The starting design is an 83-residue helical minibinder that rests against a largely helical surface of its target, rubrerythrin from Thermotogales. Every structure and outcome here is a computational prediction, untested by experiment.

Target sequence: MSIEDILKVAENFEIEGFKFYKEKKEEVKNKLAREVLEFLQEMEKEHTEYIRKIRKALEEEEEIPVAPLDTTKDFFNERLRGQKIEETPSEDDIKDLSILRMALLIEKDFVNYYDKAAERAKVMEDKTLESILINLREWEKGHVNLVKELILQIFEKNRLDLGFYPF

Starting design: MSLLEQFAELFQRFLDLFFGDNEDVSIEELYRRAKRVHEEAIALYREAVRQGGGGEAEQGVLFALKFIAIVYNTAKAHYEASQ

This is the structural model for those sequences.
């Protein structure tokens, strides 16, 4: 399997993630859940565009483009961690958990894909590709943490037991 | 095993196929393996639809099926180009 195959598959995977978030952000009722899904939709779009630029640079034998700024930590700190609350419990919060669990699975799949791809790039002794894939993996780990935190806040808001929901 | 666990196992087999050391494996054999994983993913999706009807298991399996289909189509294209 070639570097081009790795990046082509990654681009298509990000496009499917973008489509998922575009659809599901309209289905959630919790305001913070919608904001998180909107953020993730935009991130998948940025990842898609970044991967396309990398593929073009490799095809044209040019320098790999600089990665876009990862704003996941800023969003986490400003919206989830620093603003802990004020919404009242809603029955729709529990329904939204199903969508958020799907999001968590998707982000874990991204982490797993990029982790395996980085491992393959290391075996190929392609340090530039390895670094790119590790960076993408860490971005997706930030997304996992973002979704986990949102799920935790919904549990706290509804006084649900965390031991009931496996991560 | 739950459907989500079966799906997680299938996705792991898919990643092992896709990122494994395939230098000693023919393009035809890689295609046959990818086709089998794709068929298994379709079967899991059909079972998830039968059991859940729009639940998180169905949607989680559907997302992975799309991903497995992308890799299957890549392997198929390489095989067809080699003919």
């Amino acid at each position: 399997m070639s570097i081009e195959d790795i990046l082509k598959v990654a681009e298509n995977f990000e496009i499917e993630g973008f489509k998922f978030y575009k659809e599901k952000k309209e289905e959630v009722k919790n305001k913070l859940a919608r904001e998180v899904l909107e953020f993730l939709q935009e991130m998948e779009k940025e990842h898609t565009e970044y991967i396309r630029k990398i593929r073009k640079a490799l095809e044209e034998e040019e320098e790999i483009p600089v990665a876009p700024l990862d704003t996941t930590k800023d969003f986490f700190n400003e919206r989830l961690r620093g603003q802990k609350i004020e919404e009242t419990p809603s029955e729709d919060d529990i329904k939204d958990l199903s969508i958020l669990r799907m999001a968590l699975l998707i982000e874990k799949d991204f982490v797993n894909y990029y982790d395996k791809a980085a491992e393959r790039a290391k075996v190929m002794e392609d340090k530039t590709l390895e670094s790119i894939l590790i960076n993408l993996r860490e971005w997706e780990k930030g997304h996992v943490n973002l979704v986990k935190e949102l799920i935790l806040q919904i549990f706290e808001k509804n006084r649900l037991d965390l031991g009931f929901y496996p991560f | 095993m739950s459907l989500l666990e079966q799906f997680a196992e299938l996705f792991q087999r898919f990643l092992d196929l896709f990122f494994g050391d395939n230098e000693d494996v023919s393009i035809e054999e890689l295609y046959r393996r990818a086709k089998r994983v794709h068929e298994e993913a379709i079967a899991l999706y059909r079972e998830a639809v039968r059991q859940g009807g729009g639940g998180e298991a169905e949607q989680g399996v559907l997302f992975a099926l799309k991903f497995i289909a992308i890799v299957y189509n890549t392997a198929k294209a390489h095989y067809e180009a080699s003919q």

The binder meets the target with its first and third helices. On helix 1, F11 lies against target D109, while L15, F18 and F19 gather around target Y113. On helix 3, F63, F67, I70 and V71 cover a patch that includes target V9, F13 and I106. Polar contacts surround these hydrophobic ones: binder E56 and K66 form salt bridges with target R101 and E16, and binder Q12 and H78 hydrogen-bond to target N112 and D5.

Each step makes substitutions in the best design so far, called the template, and is judged against it.

## Step 1: L15V and F19N

Together, L15V and F19N on helix 1 reduce predicted binding. In the template, L15 touches target N112, Y113 and K116, and F19 spreads over a patch including target I6, Y113 and A117. The variant cannot be placed reliably on the target, so its contacts are unknown. Lost hydrophobic surface is a plausible cause, though neither substitution can be singled out. Both are dropped.

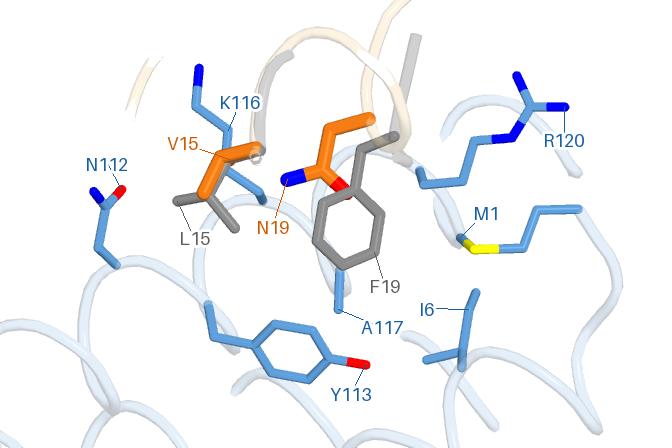
L15V and F19N laid onto the template's pose near target I6, N112, Y113 and K116, with old side chains gray, new ones orange and target residues blue. In every panel, a dashed line is a polar contact in that particular model; the description keeps to bonds found in a majority of the models.

## Step 2: F7R

F7R, also on helix 1, greatly improves predicted binding. The phenylalanine only grazes target D109, whereas the arginine forms a salt bridge with it. A long, positively charged side chain probably suits this carboxylate much better than a nonpolar ring does. This variant becomes the template.

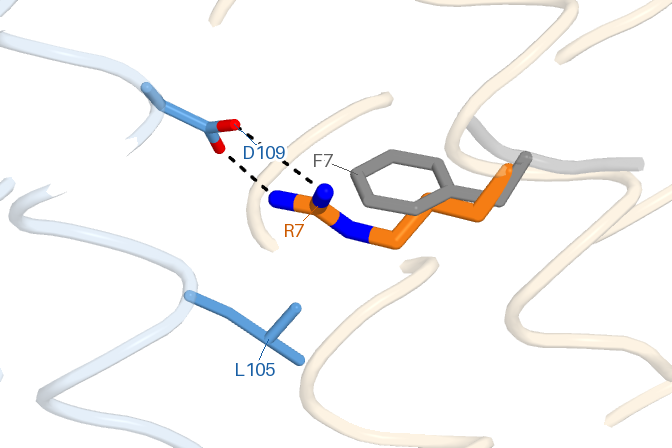
F7R beside target L105 and D109.

## Step 3: E56S

On helix 3, E56S is expected to hurt. The glutamate lies along target R101 and M102, while the serine touches S98 instead. Binder Q59 also loses target M102, and binder F67 loses target V9 and Y113. Serine may be too short for the site, and it offers no negative charge near R101. The template keeps E56.

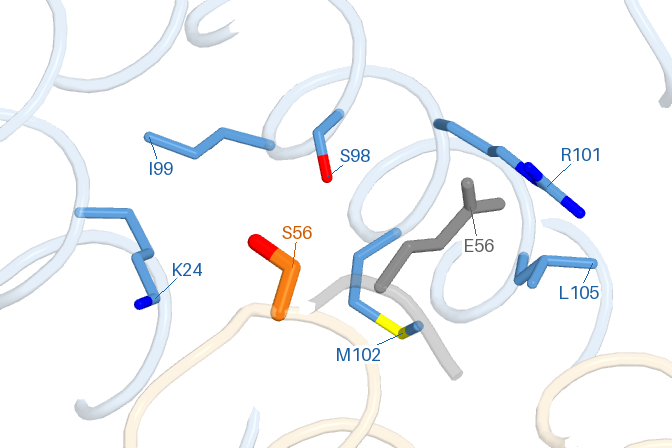
E56S with target S98, R101 and M102.

## Step 4: G60F

With G60F on helix 3, the design is expected to be a weaker binder. The glycine has no lasting contact, and the new ring reaches target R101, M102 and L105. Farther along the helix, however, binder V71 and H78 lose their packing against target V9 and D5. The rigid ring may wedge the helix slightly out of position. The substitution is set aside.

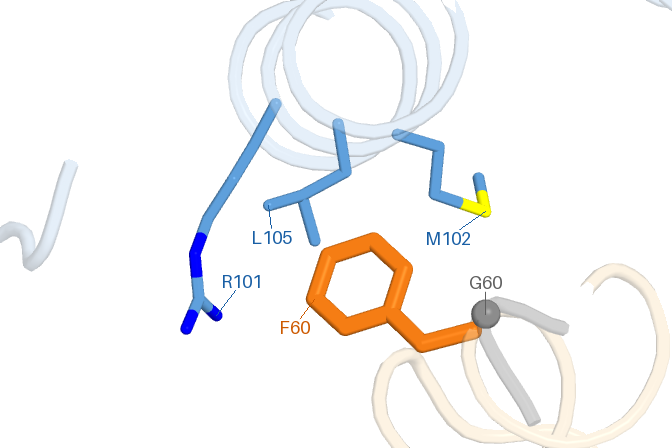
G60F with target R101, M102 and L105.

## Step 5: F11W

Predicted binding is sharply reduced by F11W on helix 1. The phenylalanine rests against target D109, but the tryptophan variant has no dependable docked structure to compare. The larger ring may simply not fit between the two proteins. F11 stays.

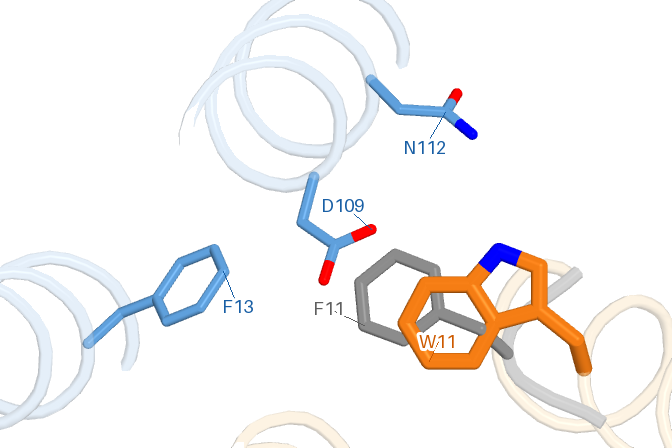
F11W laid onto the template's pose, with target F13, D109 and N112.

## Step 6: G60L

G60L on helix 3 is expected to help. Where glycine offers no side chain, leucine nestles against target M102, L105 and I106, and binder E56 gains a hydrogen bond to target S98. Unlike the phenylalanine of step 4, leucine reaches I106, which suggests that this hydrophobic patch prefers a medium-sized, branched side chain. L60 joins the template.

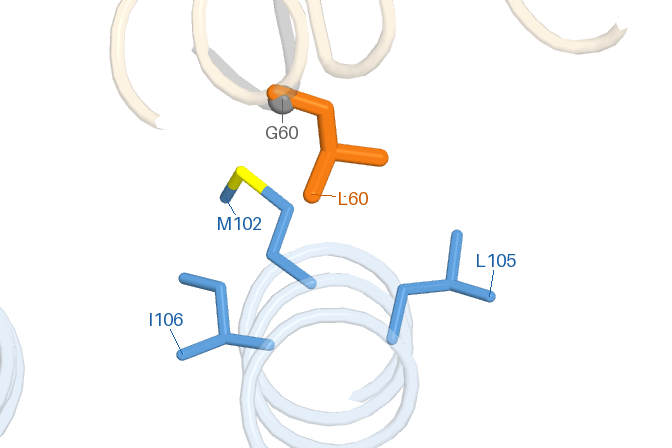
G60L with target M102, L105 and I106.

## Step 7: H78L

Near the end of helix 3, H78L reduces predicted binding. The histidine sits against target D5 and hydrogen-bonds to it, while the leucine finds no stable partner. Binder I70 and V71 also come away from target V9, so the polar contact may help hold this end of the helix down. H78 is retained.

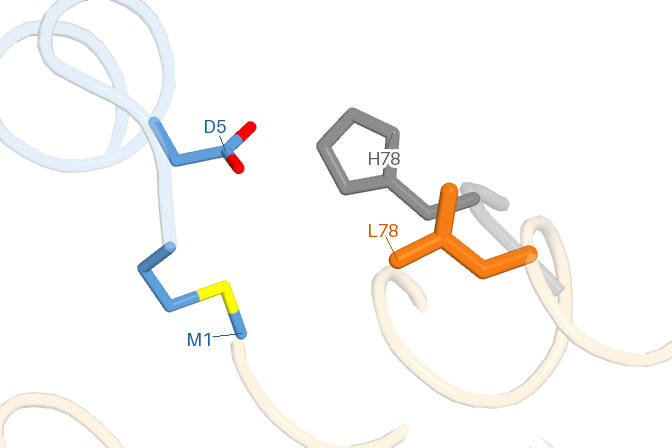
H78L near target M1 and D5.

## Step 8: Q59M

Q59M on helix 3 is expected to give a weaker binder. The glutamine hydrogen-bonds to target K24 and touches M102. Methionine touches both and adds target F20, but loses the hydrogen bond, and the bond between binder Q12 and target N112 goes too. The extra nonpolar contact apparently does not repay these losses, and Q59 remains.

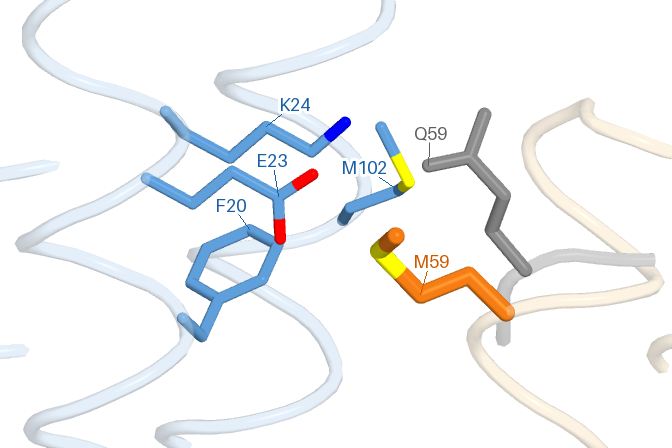
Q59M among target F20, K24 and M102.

## Step 9: F11N

Back on helix 1, F11N is expected to hurt. In the current template the ring contacts target F13 as well as D109, whereas asparagine only brushes D109. Nearby, binder Q12 and L15 lose their contacts with target N112 and K116, respectively. A small amide probably cannot fill the space the ring occupies. The template stands.

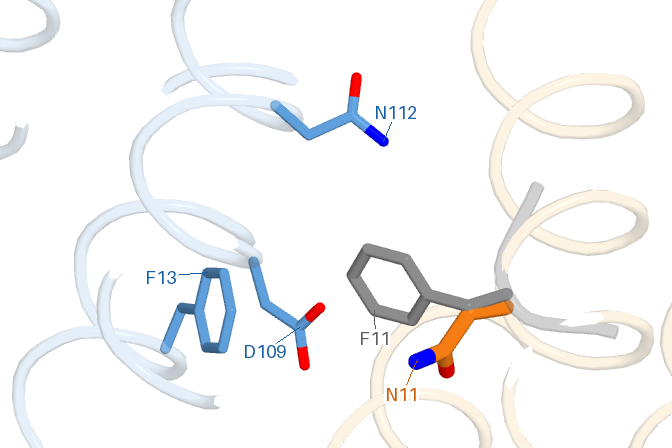
F11N with target F13, D109 and N112.

## Step 10: E56D and H78E

Pairing E56D with H78E, at opposite ends of helix 3, reduces predicted binding. The shorter D56 keeps the salt bridge to target R101 and the contact with M102, but loses the hydrogen bond to S98. E78 replaces a hydrogen bond to target D5 with a negative charge close to that acidic residue, which is likely repulsive. Either substitution could be responsible, and neither is kept.

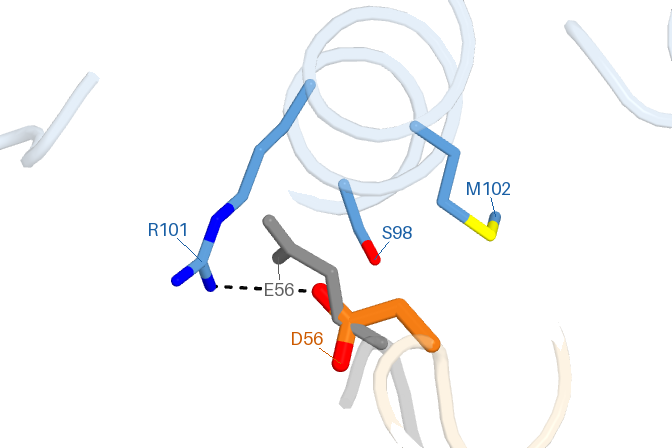
E56D with target S98, R101 and M102.

## Step 11: F11A

The F11A variant is expected to be a weaker binder. Alanine gives up the ring's contacts with target F13 and D109. As with asparagine, the helix 1 neighbours Q12 and L15 lose contacts, and here binder L60 also leaves target I106. With smaller and larger replacements all faring worse, phenylalanine seems well sized for the site, and it stays.

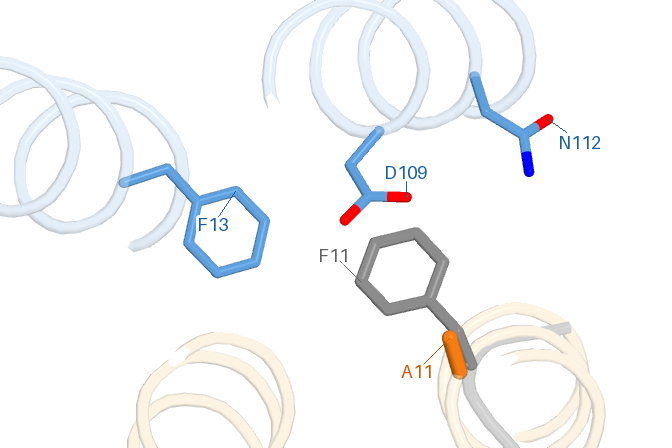
F11A with target F13, D109 and N112.

## Step 12: R7H and V71N

R7H on helix 1 and V71N on helix 3 together greatly reduce predicted binding. Histidine, shorter than arginine and mostly neutral, just skims target D109 and forms no salt bridge. N71 loses the valine's hydrophobic contact with target V9. Both losses plausibly matter, but this step cannot separate them. The pair is discarded.

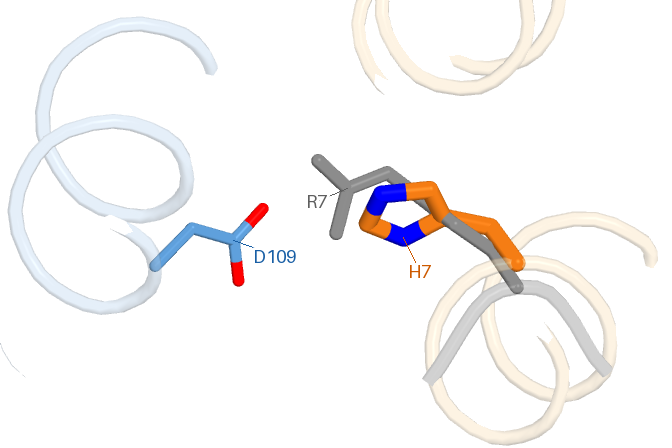
R7H beside target D109.

## Step 13: L15E

Predicted binding is reduced with L15E on helix 1. The leucine fits against target N112, Y113 and K116, while the glutamate makes only a hydrogen bond to N112, and binder Q12 loses its own bond to that residue. No salt bridge forms with K116, suggesting that this site favors nonpolar packing despite the nearby charge. The template keeps L15.

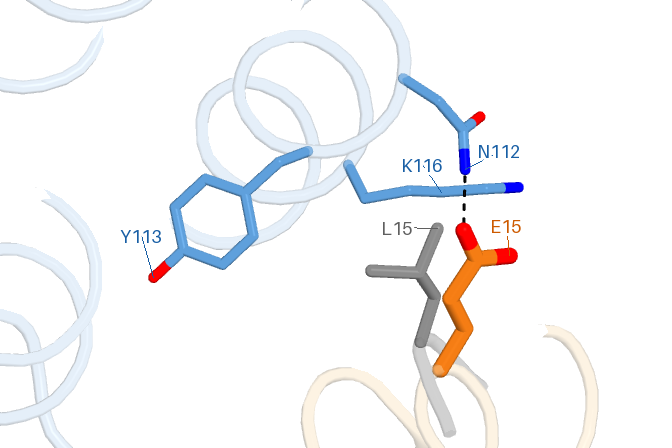
L15E with target N112, Y113 and K116.

## Step 14: R7Y

R7Y on helix 1 is expected to hurt badly. The salt bridge to target D109 disappears, and the binder adopts a different pose, with the tyrosine hydrogen-bonded to the backbone of target L160. Taken with step 2, this suggests that the charge pair is an important anchor. R7 remains.

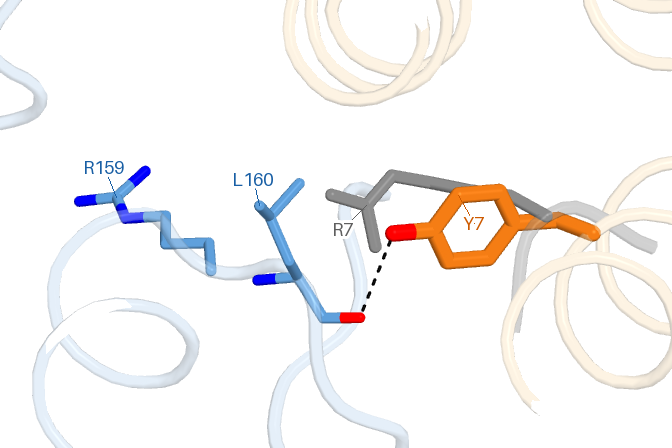
R7Y with target R159 and L160, the old binder laid onto the new pose.

## Step 15: F19L and A75I

Combining F19L on helix 1 with A75I on helix 3 improves predicted binding. L19 keeps the ring's contacts with target I6, Y113, K116 and A117, giving up R120. I75 reaches target M1, which the alanine does not engage. Contacts shift elsewhere too: binder F14 and I70 now meet target F13, while binder F63 leaves it. The hydrophobic surfaces may fit together better, though neither substitution can take the credit alone. Both enter the template.

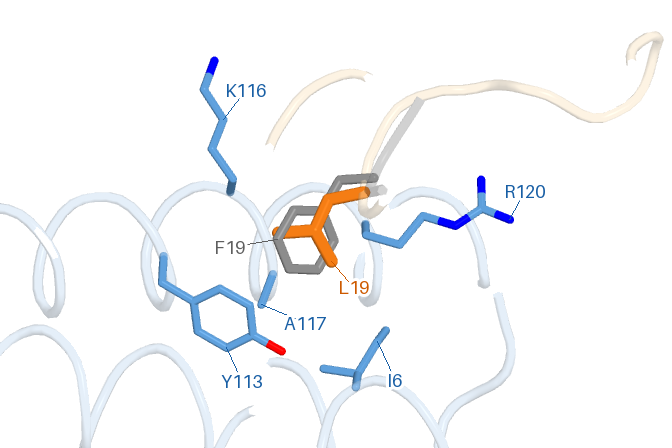
F19L among target I6, Y113, K116, A117 and R120.

## Step 16: D24G

D24G, in the loop after helix 1, leaves predicted binding essentially unchanged. Neither aspartate nor glycine consistently touches the target, which probably explains the tolerance. A salt bridge appears between binder D16 and target K116 without evident benefit. The template keeps D24.

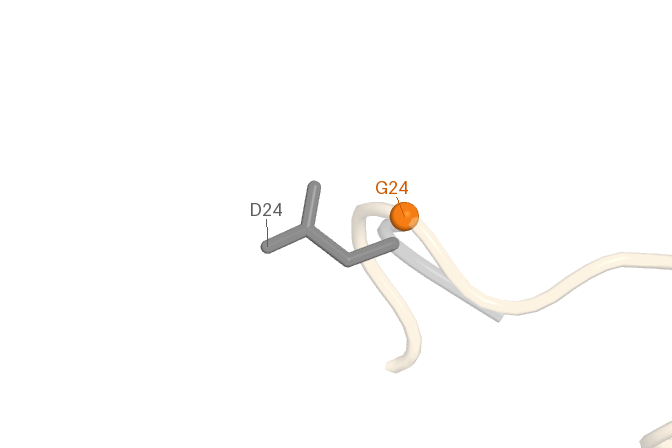
D24G, with no target residue close enough to be drawn.

## Step 17: F14A

With F14A on helix 1, the design is expected to be a stronger binder. The phenylalanine touches target F13, and the alanine makes no lasting contact. With that ring gone, binder F11 and F63 both regain target F13, and binder D16 pairs with target K116, although binder F67, I70 and V71 each lose some contact. One reading is that F14 crowds its neighbours, and trimming it lets better-placed rings settle in. A14 is carried forward.

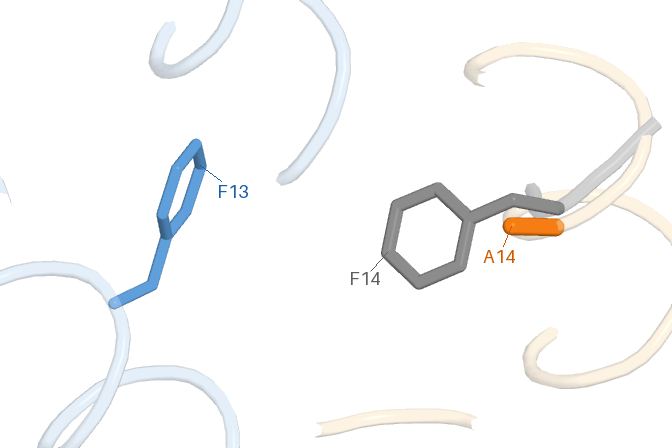
F14A beside target F13.

## Step 18: K66H

Predicted binding is about the same after K66H on helix 3. Both side chains lie against target E16, lysine forming a salt bridge and histidine a hydrogen bond. One polar interaction seems able to stand in for the other here. The template retains K66.

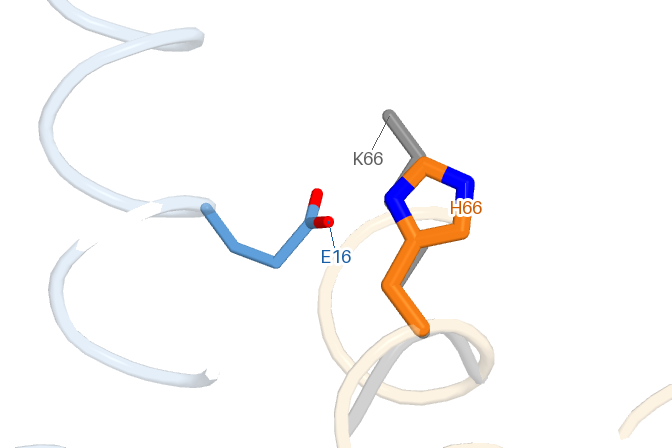
K66H beside target E16.

## The final design

The best design overall is the one from step 17, carrying F7R, F14A, F19L, G60L and A75I. Its interface is modelled with confidence, and it is expected to be a much stronger binder than the starting design.

Final sequence: MSLLEQRAELFQRALDLFLGDNEDVSIEELYRRAKRVHEEAIALYREAVRQGGGGEAEQLVLFALKFIAIVYNTIKAHYEASQ

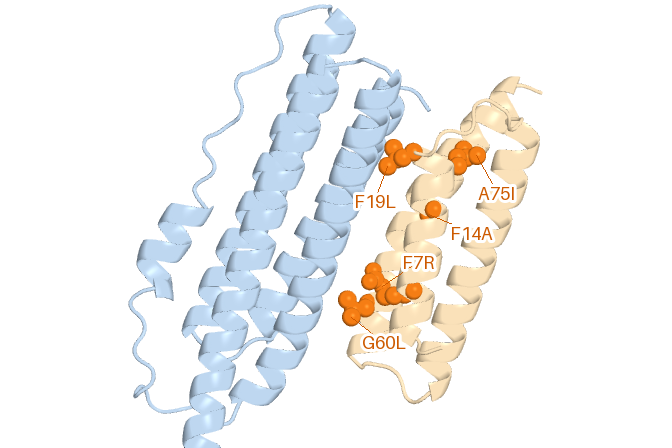
The whole final complex, with the target pale blue, the binder pale orange and side chains that differ from the start shown as orange spheres.

## What this target wants

The predictions favor a closely fitted hydrophobic core with polar anchors around it. On binder helix 1, that means arginine at position 7 to pair with target D109, phenylalanine at 11 against target F13, and leucine at 15 against target Y113, with a small residue at 14. On helix 3, leucine at 60 suits the patch formed by target M102, L105 and I106. Leucine at 19 and isoleucine at 75 are favored as a pair. Binder F18, F63 and F67 also sit in the core, though no step varies them.

Around that core, the predictions favor binder E56 by target S98 and R101, Q59 by target K24, and H78 by target D5. Position 66 accepts lysine or histidine opposite target E16, and loop position 24 tolerates glycine.

The choices to avoid, by the same predictions, are aromatic residues at 7, tryptophan or small residues at 11, a negative charge at 15, serine at 56, and nonpolar replacements for the hydrogen-bonding residues at 59 and 78. Bulk also needs care: phenylalanine touches the target at both 14 and 60, yet a smaller side chain is expected to bind better in each place.